The target was the cytotoxic translational repressor of a toxin-antitoxin stability system from Thermoflexus.

Target sequence: MLTIRFSRKALKDLERLPTKHRQQILEHIALLAEEANPRLTKIRHDRGLLLSHRAGEYRLYVQRGRGLLQILGIRKRNDAYR

Starting nanobody, numbered sequentially along the chain: EVQLVESGGGLVRAGGSLRLSCAASLRTFKLGDKNVGWFRQDPGKEREFVAAIIAKYDFTSYPDSVKGRFTISKDNARNAVYLQMNNLKPEDTAVYYCAVQDEFSSDPADVDYWGQGTQVTVSS

Folding the sequences together gives this model.
């Protein structure tokens, strides 16, 4: 089981979510910290391993290591824009 | 400028319970809007993460060493945050500190405000 951390950016991202989605994201993060083999996609190597995880309409950006799950950001999945 | 004040520490036998309280010296410093944590420290060692809460969302995090035994909670009416400690063990003996931070982190270096500490001693 991993100890959960949130960066300042991730906390700001949480604050901007609709209440229902924020509750769902927080529940998902708690479950993600308990999973032995969570589904994570590698996306960066330049400053360490950056991972992402799909959570419904949102994508979580996380780092793992030494018993920690750090939430770095939460973004809405929007492939029709950008 | 703001001071965090812990209370509720003391001597207790192994298997016993204590509830620690954290209050802010300023009434306008609302703990219910903060990220609040508890850390503990043995002499000569770094402060160890014990519990944290995103008070606005009642989201909590614990290390494995205390999970299931310790519970962090808030009381907005009293502007307080509590640490309920159950099934205490001799290795829980430490000075316990309340902490406030802009992040939600288990790293003591990320803490913005520390309390003065309260001693908890668990005898076998």
């Amino acid at each position: 089981m991993l100890t959960i951390r949130f960066s300042r950016k991730a906390l700001k991202d949480l604050e901007r979510l609709p209440t229902k989605h924020r509750q769902q994201i927080l529940e998902h993060i708690a479950l993600l910290a308990e999973e032995a083999n969570p589904r994570l996609t590698k996306i960066r190597h330049d400053r360490g391993l950056l991972l992402s995880h799909r959570a419904g309409e949102y994508r979580l950006y996380v780092q793992r290591g030494r018993g920690l799950l750090q939430i770095l950001g939460i973004r809405k999945r929007n492939d029709a824009y950008r | 400028e703001v001071q965090l004040v812990e209370s509720g520490g003391g001597l207790v036998r192994a298997g016993g319970s204590l509830r620690l309280s954290c209050a802010a010296s300023l009434r306008t410093f609302k703990l219910g809007d903060k990220n609040v944590g508890w850390f503990r420290q043995d002499p000569g060692k770094e402060r160890e993460f014990v519990a944290a809460i995103i008070a606005k969302y009642d989201f909590t995090s614990y290390p494995d060493s205390v999970k299931g035994r310790f519970t962090i909670s808030k009381d907005n009416a009293r502007n307080a945050v509590y640490l309920q400690m159950n099934n205490l063990k001799p290795e829980d003996t430490a000075v316990y500190y309340c902490a406030v931070q802009d992040e939600f982190s288990s790293d003591p270096a990320d803490v913005d405000y520390w309390g003065q500490g309260t001693q908890v001693t668990v005898s076998s």

All structures and effects described here were computed, and none was confirmed by experiment.

## Design 1: F59R

The F59R variant, built from the starting nanobody, was predicted to be a much weaker binder. In CDR2, Phe59 had rested against the target's Ile4, Phe6 and Leu26, whereas the variant could not be placed reliably. A charged side chain probably suited this hydrophobic patch poorly.

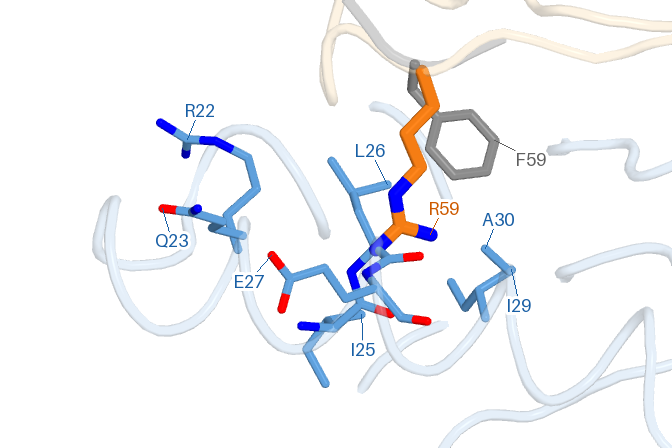
F59R overlaid on the earlier pose near target Leu26, Ile29 and Ala30, with the old side chain gray, the new one orange and target residues blue. In every panel, a dashed line is a polar contact in that particular model; a bond that most other predictions lack is treated as absent in the text.

## Design 2: D107Y

Predicted binding of D107Y was judged about equivalent to that of the current lead, still the starting nanobody. In CDR3, Asp107 had only grazed the target's Arg5, while tyrosine lay against both Arg5 and Leu68. Arg5 also gained salt bridges to the binder's Glu103 and Asp110 and contact with Ser105, but lost its hydrogen bond to Ser106. The rearrangement brought no evident advantage, and the substitution was not kept.

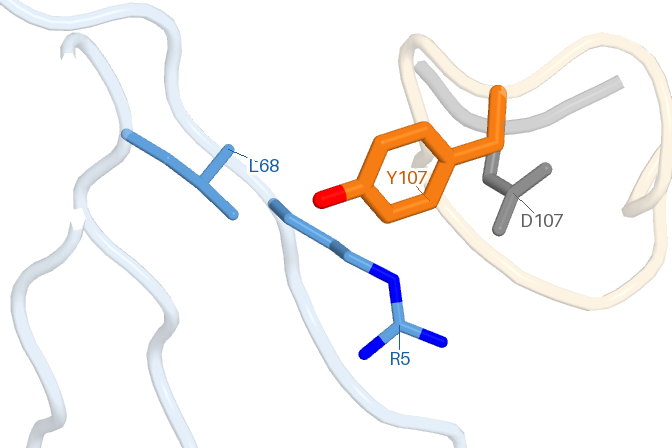
D107Y beside target Arg5 and Leu68.

## Design 3: F104I

Computationally, the binder carrying F104I bound far less favorably than the current lead. Phe104 of CDR3 had contacted the target's Ile4, Phe6 and Leu11, and formed a backbone-to-backbone hydrogen bond with Phe6. Isoleucine gave no dependable complex, suggesting that hydrophobicity could not replace a flat aromatic ring.

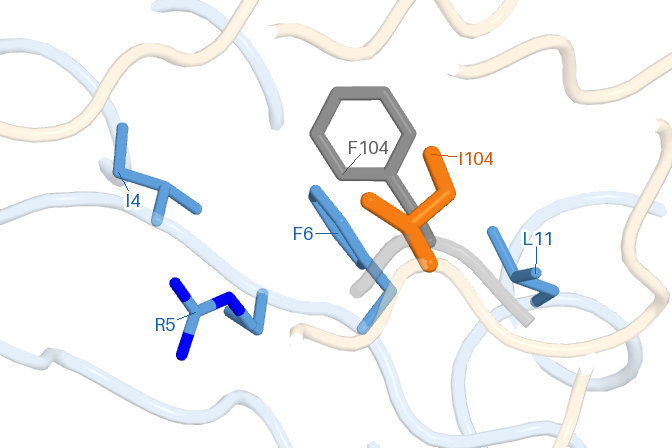
F104I with target Ile4, Arg5, Phe6 and Leu11.

## Design 4: Y57E and S61D

Together, Y57E and S61D appeared to impair predicted binding severely. Within CDR2, Tyr57 had lain against the target's Leu14, Arg22 and Leu26, and Ser61 had hydrogen-bonded to the backbone of its Ile4. The variant's position was uncertain. Either carboxylate might have been costly beside these largely nonpolar residues, but their effects could not be separated.

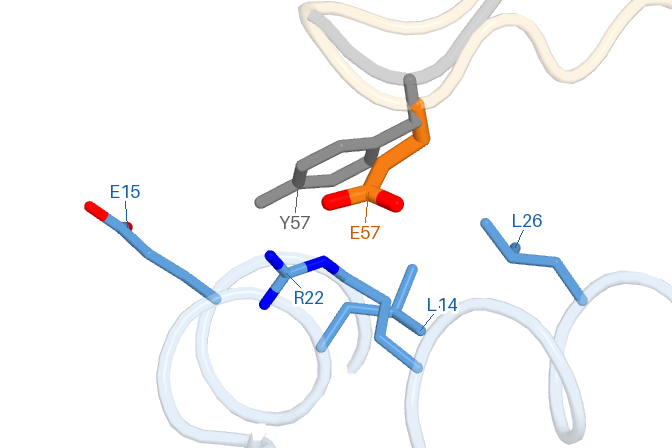
Y57E overlaid on the earlier pose near target Leu14, Glu15, Arg22 and Leu26.

## Design 5: N35T and F59H

Built from the current lead, the N35T and F59H variant was modelled as a far weaker binder, without a trustworthy pose. Asn35 in CDR1 had scarcely reached the target's Leu11. The smaller, more polar histidine ring at the extensively engaged position 59 was therefore the likelier cause, although neither substitution was isolated.

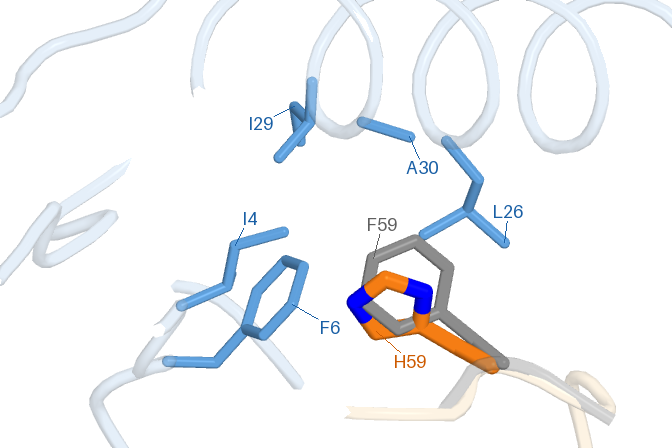
F59H overlaid on the earlier pose among target Ile4, Phe6, Leu26, Ile29 and Ala30.

## Design 6: S105E

Against the current lead, predicted binding of S105E was judged much worse. Ser105 in CDR3 had made only marginal contact with the target's Arg5. Glutamate might have paired with that arginine, yet no credible complex emerged. The original contact did not explain so large a loss.

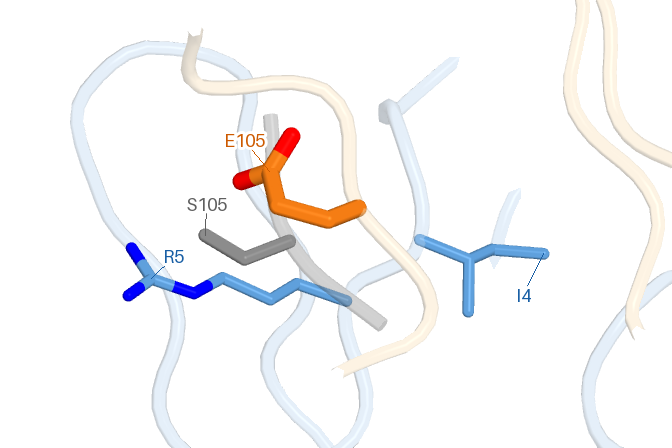
S105E beside target Ile4 and Arg5.

## Design 7: Y57K

In the computation, the Y57K binder compared very unfavorably with the current lead, and its placement was unresolved. Lysine removed the ring that had covered the target's Leu14 and Leu26 and introduced a positive charge near its Arg22. Since the glutamate-containing variant had also fared badly, loss of the ring offered a simpler explanation than charge sign.

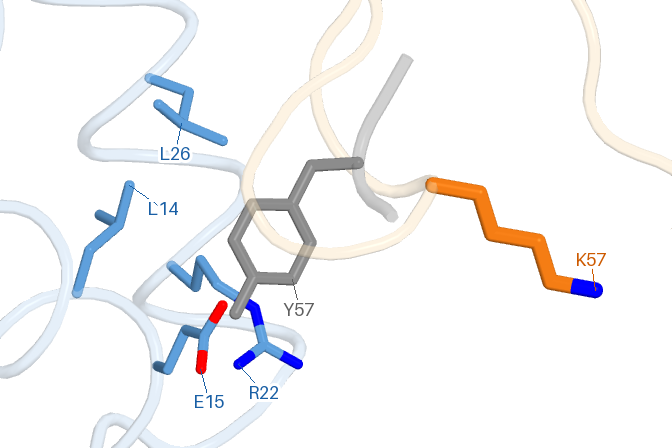
Y57K with target Leu14, Glu15, Arg22 and Leu26.

## Design 8: N35S and K56R

The combination of N35S and K56R appeared to weaken modelled binding greatly, leaving no reliable arrangement. Lys56 in CDR2 had formed a salt bridge with the target's Glu15, and arginine preserved the charge. Its bulkier tip might have fitted poorly, or the binder's Asn35, though only brushing target Leu11, might have supported the loops.

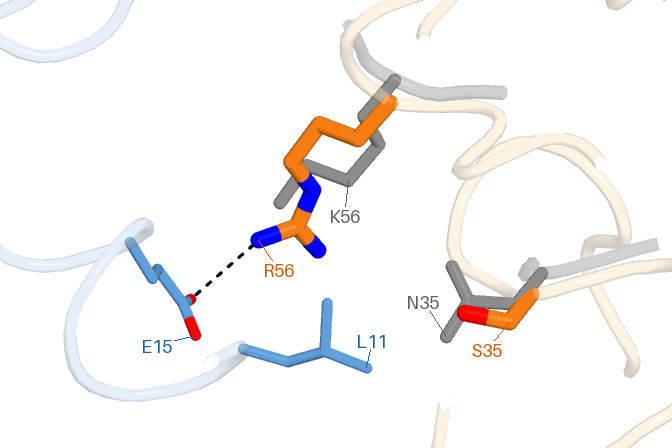
K56R and N35S near target Leu11 and Glu15.

## Design 9: F104V

The F104V variant of the current lead was predicted to be a much weaker binder and could not be positioned with confidence. Like isoleucine, valine branches close to the backbone and lacks a ring. It presumably could not reproduce phenylalanine's fit against the target's Phe6 and neighboring residues.

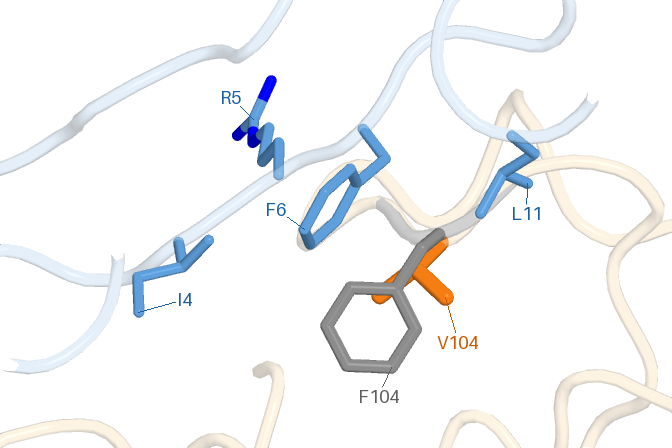
F104V overlaid on the earlier pose near target Ile4, Arg5, Phe6 and Leu11.

## Design 10: F59L

Computed binding of F59L was judged far worse than that of the current lead, with no well-defined pose. Leucine retained the nonpolar character suited to the target's Ile4, Phe6 and Leu26. The loss therefore implied that phenylalanine's size and shape mattered too.

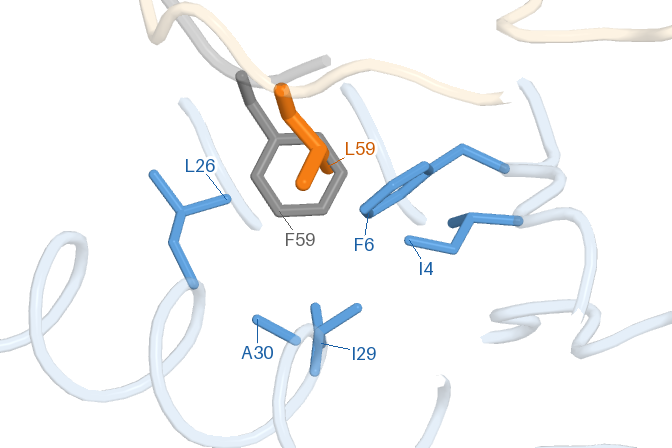
F59L among target Ile4, Phe6, Leu26, Ile29 and Ala30.

## Design 11: I54F and S106A

Computationally, the binder carrying I54F and S106A bound much less favorably than the current lead, and its orientation was uncertain. Ile54 in CDR2 had nestled against the target's Phe6 and Leu11, while Ser106 in CDR3 had hydrogen-bonded to its Arg5. Crowding by the larger ring, removal of the hydroxyl, or both could have been responsible.

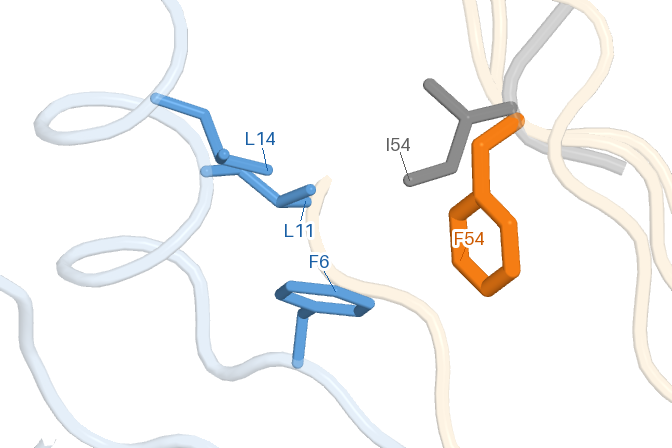
I54F overlaid on the earlier pose near target Phe6, Leu11 and Leu14.

## Design 12: E103I

E103I appeared to improve predicted binding, and this design became the current lead. Glu103 in CDR3 had leaned against the target's Arg8 without forming a salt bridge, and isoleucine kept that contact, perhaps better matching arginine's aliphatic stem. The target's Arg5 gained contact with the binder's Ser105 and a salt bridge to Asp110, but lost its hydrogen bond to Ser106. The binder's Phe104 also lost contact with target Leu11.

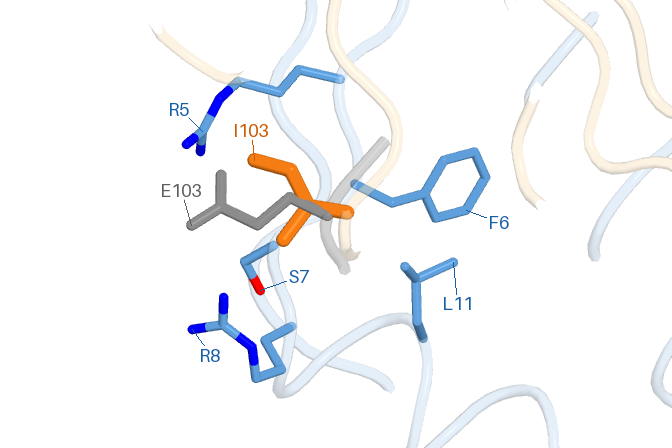
E103I with target Arg5, Phe6, Ser7, Arg8 and Leu11.

## Design 13: F104Y

Built from the current lead, the F104Y variant was predicted to be the stronger binder and was carried forward. Tyrosine preserved both the backbone hydrogen bond and the close contact with the target's Phe6. This supported a preference for an aromatic ring, although the unchanged contacts did not explain the gain.

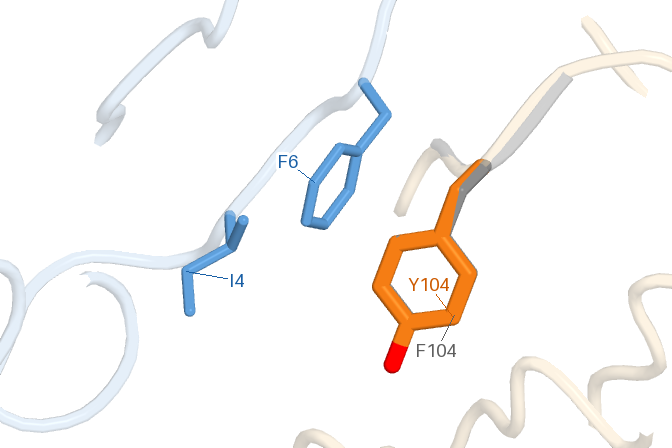
F104Y beside target Ile4 and Phe6.

## Design 14: D102I

Predicted binding of D102I was judged much worse than that of the current lead. Asp102 in CDR3 had formed a salt bridge with the target's Arg8, which isoleucine could not make, and no dependable complex remained. Unlike the neighboring position 103, this one seemed to need its charge.

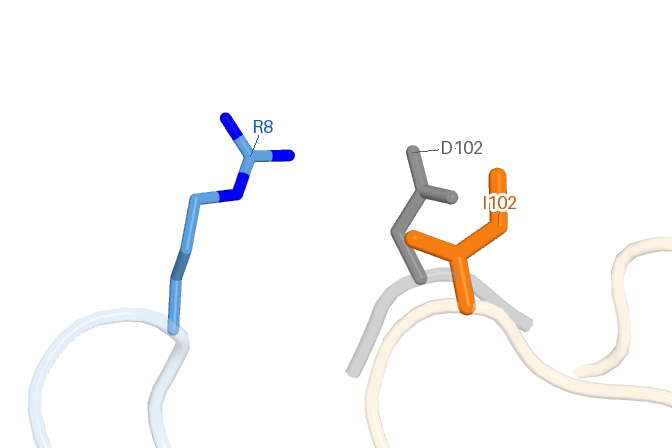
D102I beside target Arg8.

## Design 15: A55V and S61Q

In the computation, the binder carrying A55V and S61Q compared favorably with the current lead and replaced it. Neither alanine nor valine at CDR2 position 55 touched the target consistently. Ser61 had by then only skimmed the target's Ile4, whereas the longer glutamine lay against it and hydrogen-bonded to its backbone. The binder's Phe59 also reached target Ala30, and its Ser106 hydrogen-bonded to target Thr3. Glutamine's reach was a plausible explanation, but a contribution from valine could not be excluded.

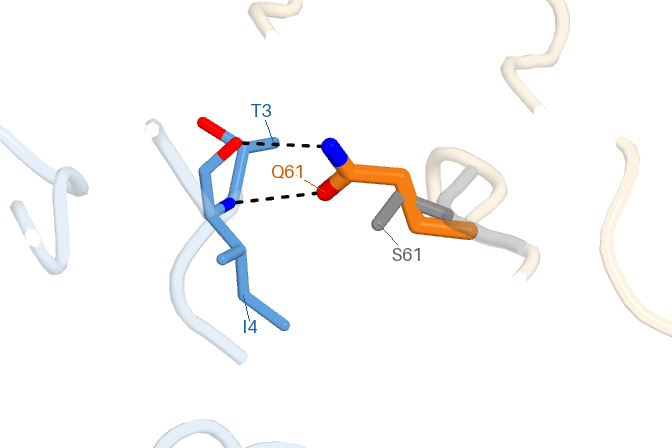
S61Q beside target Thr3 and Ile4.

## Design 16: D58N and D102I

Together, D58N and D102I appeared to impair modelled binding sharply. Position 58 in CDR2 made no persistent target contact before or after. Ile102 only grazed the target's Arg8 and Leu11, and a new contact between the binder's Gln61 and target Thr3 did not compensate. Given design 14, the missing salt bridge was the probable cause.

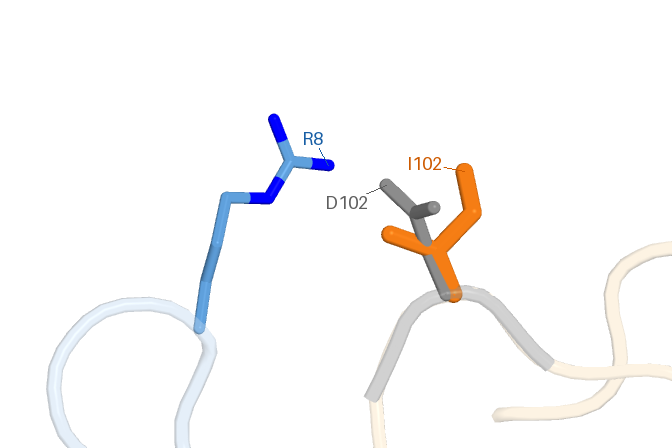
D102I near target Arg8 in the doubly substituted design.

## Design 17: F59S and D110E

The F59S and D110E variant of the current lead was predicted to be a far weaker binder and lacked a credible pose. Serine removed the ring contacting the target's Ile4, Phe6, Leu26 and Ala30, while glutamate lengthened the CDR3 side chain that had formed a salt bridge with its Arg5. Earlier designs implicated position 59, leaving the effect of D110E unknown.

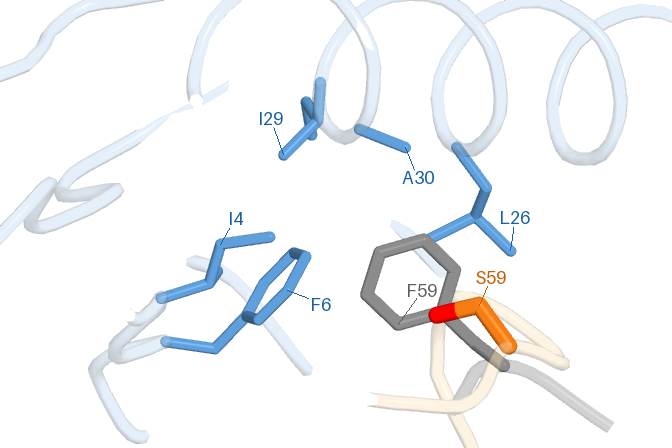
F59S overlaid on the earlier pose among target Ile4, Phe6, Leu26, Ile29 and Ala30.

## Design 18: D102I

Introduced alone into the current lead, D102I was judged much worse in predicted binding. The salt bridge to the target's Arg8 again gave way to slight contact with Arg8 and Leu11. The binder's Gln61 gained contact with target Thr3, but framework residue Phe49 lost it, and Phe59 no longer reached target Ala30. D102I thus sufficed for a large loss without D58N.

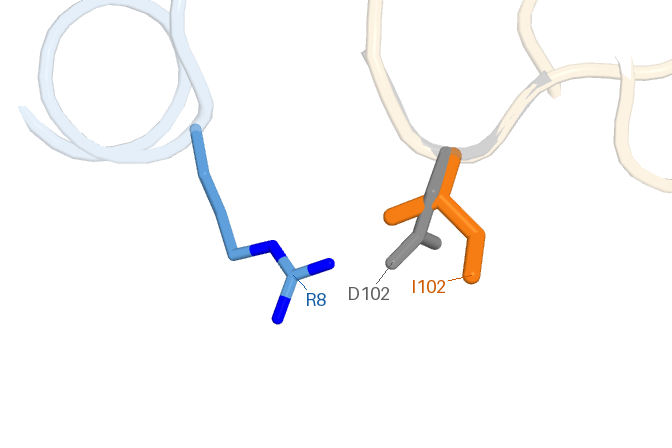
D102I alone, beside target Arg8.

## The final design and the target's preferences

Design 15, carrying A55V, S61Q, E103I and F104Y, was the best overall. It was predicted to bind far better than the starting nanobody, although its modelled interface was only moderately certain.

Final sequence: EVQLVESGGGLVRAGGSLRLSCAASLRTFKLGDKNVGWFRQDPGKEREFVAAIIVKYDFTQYPDSVKGRFTISKDNARNAVYLQMNNLKPEDTAVYYCAVQDIYSSDPADVDYWGQGTQVTVSS

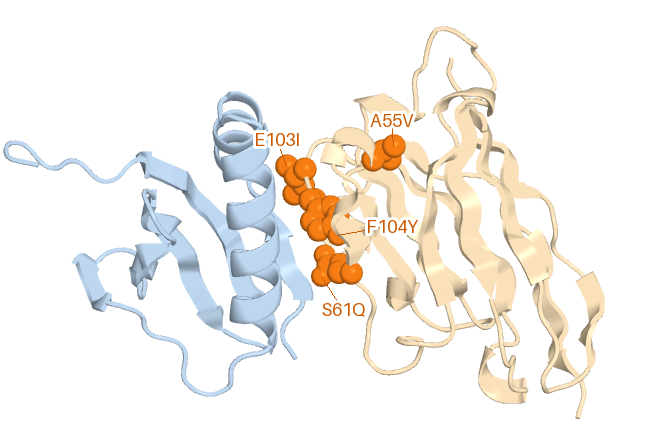
The final complex, with the target pale blue, the binder pale orange and the substituted side chains as orange spheres.

The predictions favored aromatic side chains against the target's hydrophobic strand and helix surface: the binder's Phe59 on Ile4, Phe6, Leu26 and Ala30, its Tyr57 on Arg22 and Leu26, and its Tyr104 on Phe6. The strand also offered backbone hydrogen bonds, at Phe6 to the binder's Tyr104 and at Ile4 to its Gln61, which was introduced alongside Val55. At the target's Arg8, the preferred pairing was acidic Asp102 with nonpolar Ile103.

The binder's Lys56, Asp110 and framework Lys67 formed salt bridges with the target's Glu15, Arg5 and Glu34, respectively, and its Ile54 touched target Phe6, although none was tested alone. The predictions argued against replacing the binder's Phe59 or Tyr57, placing branched aliphatic residues at 104, removing the charge at 102, or introducing glutamate at 105.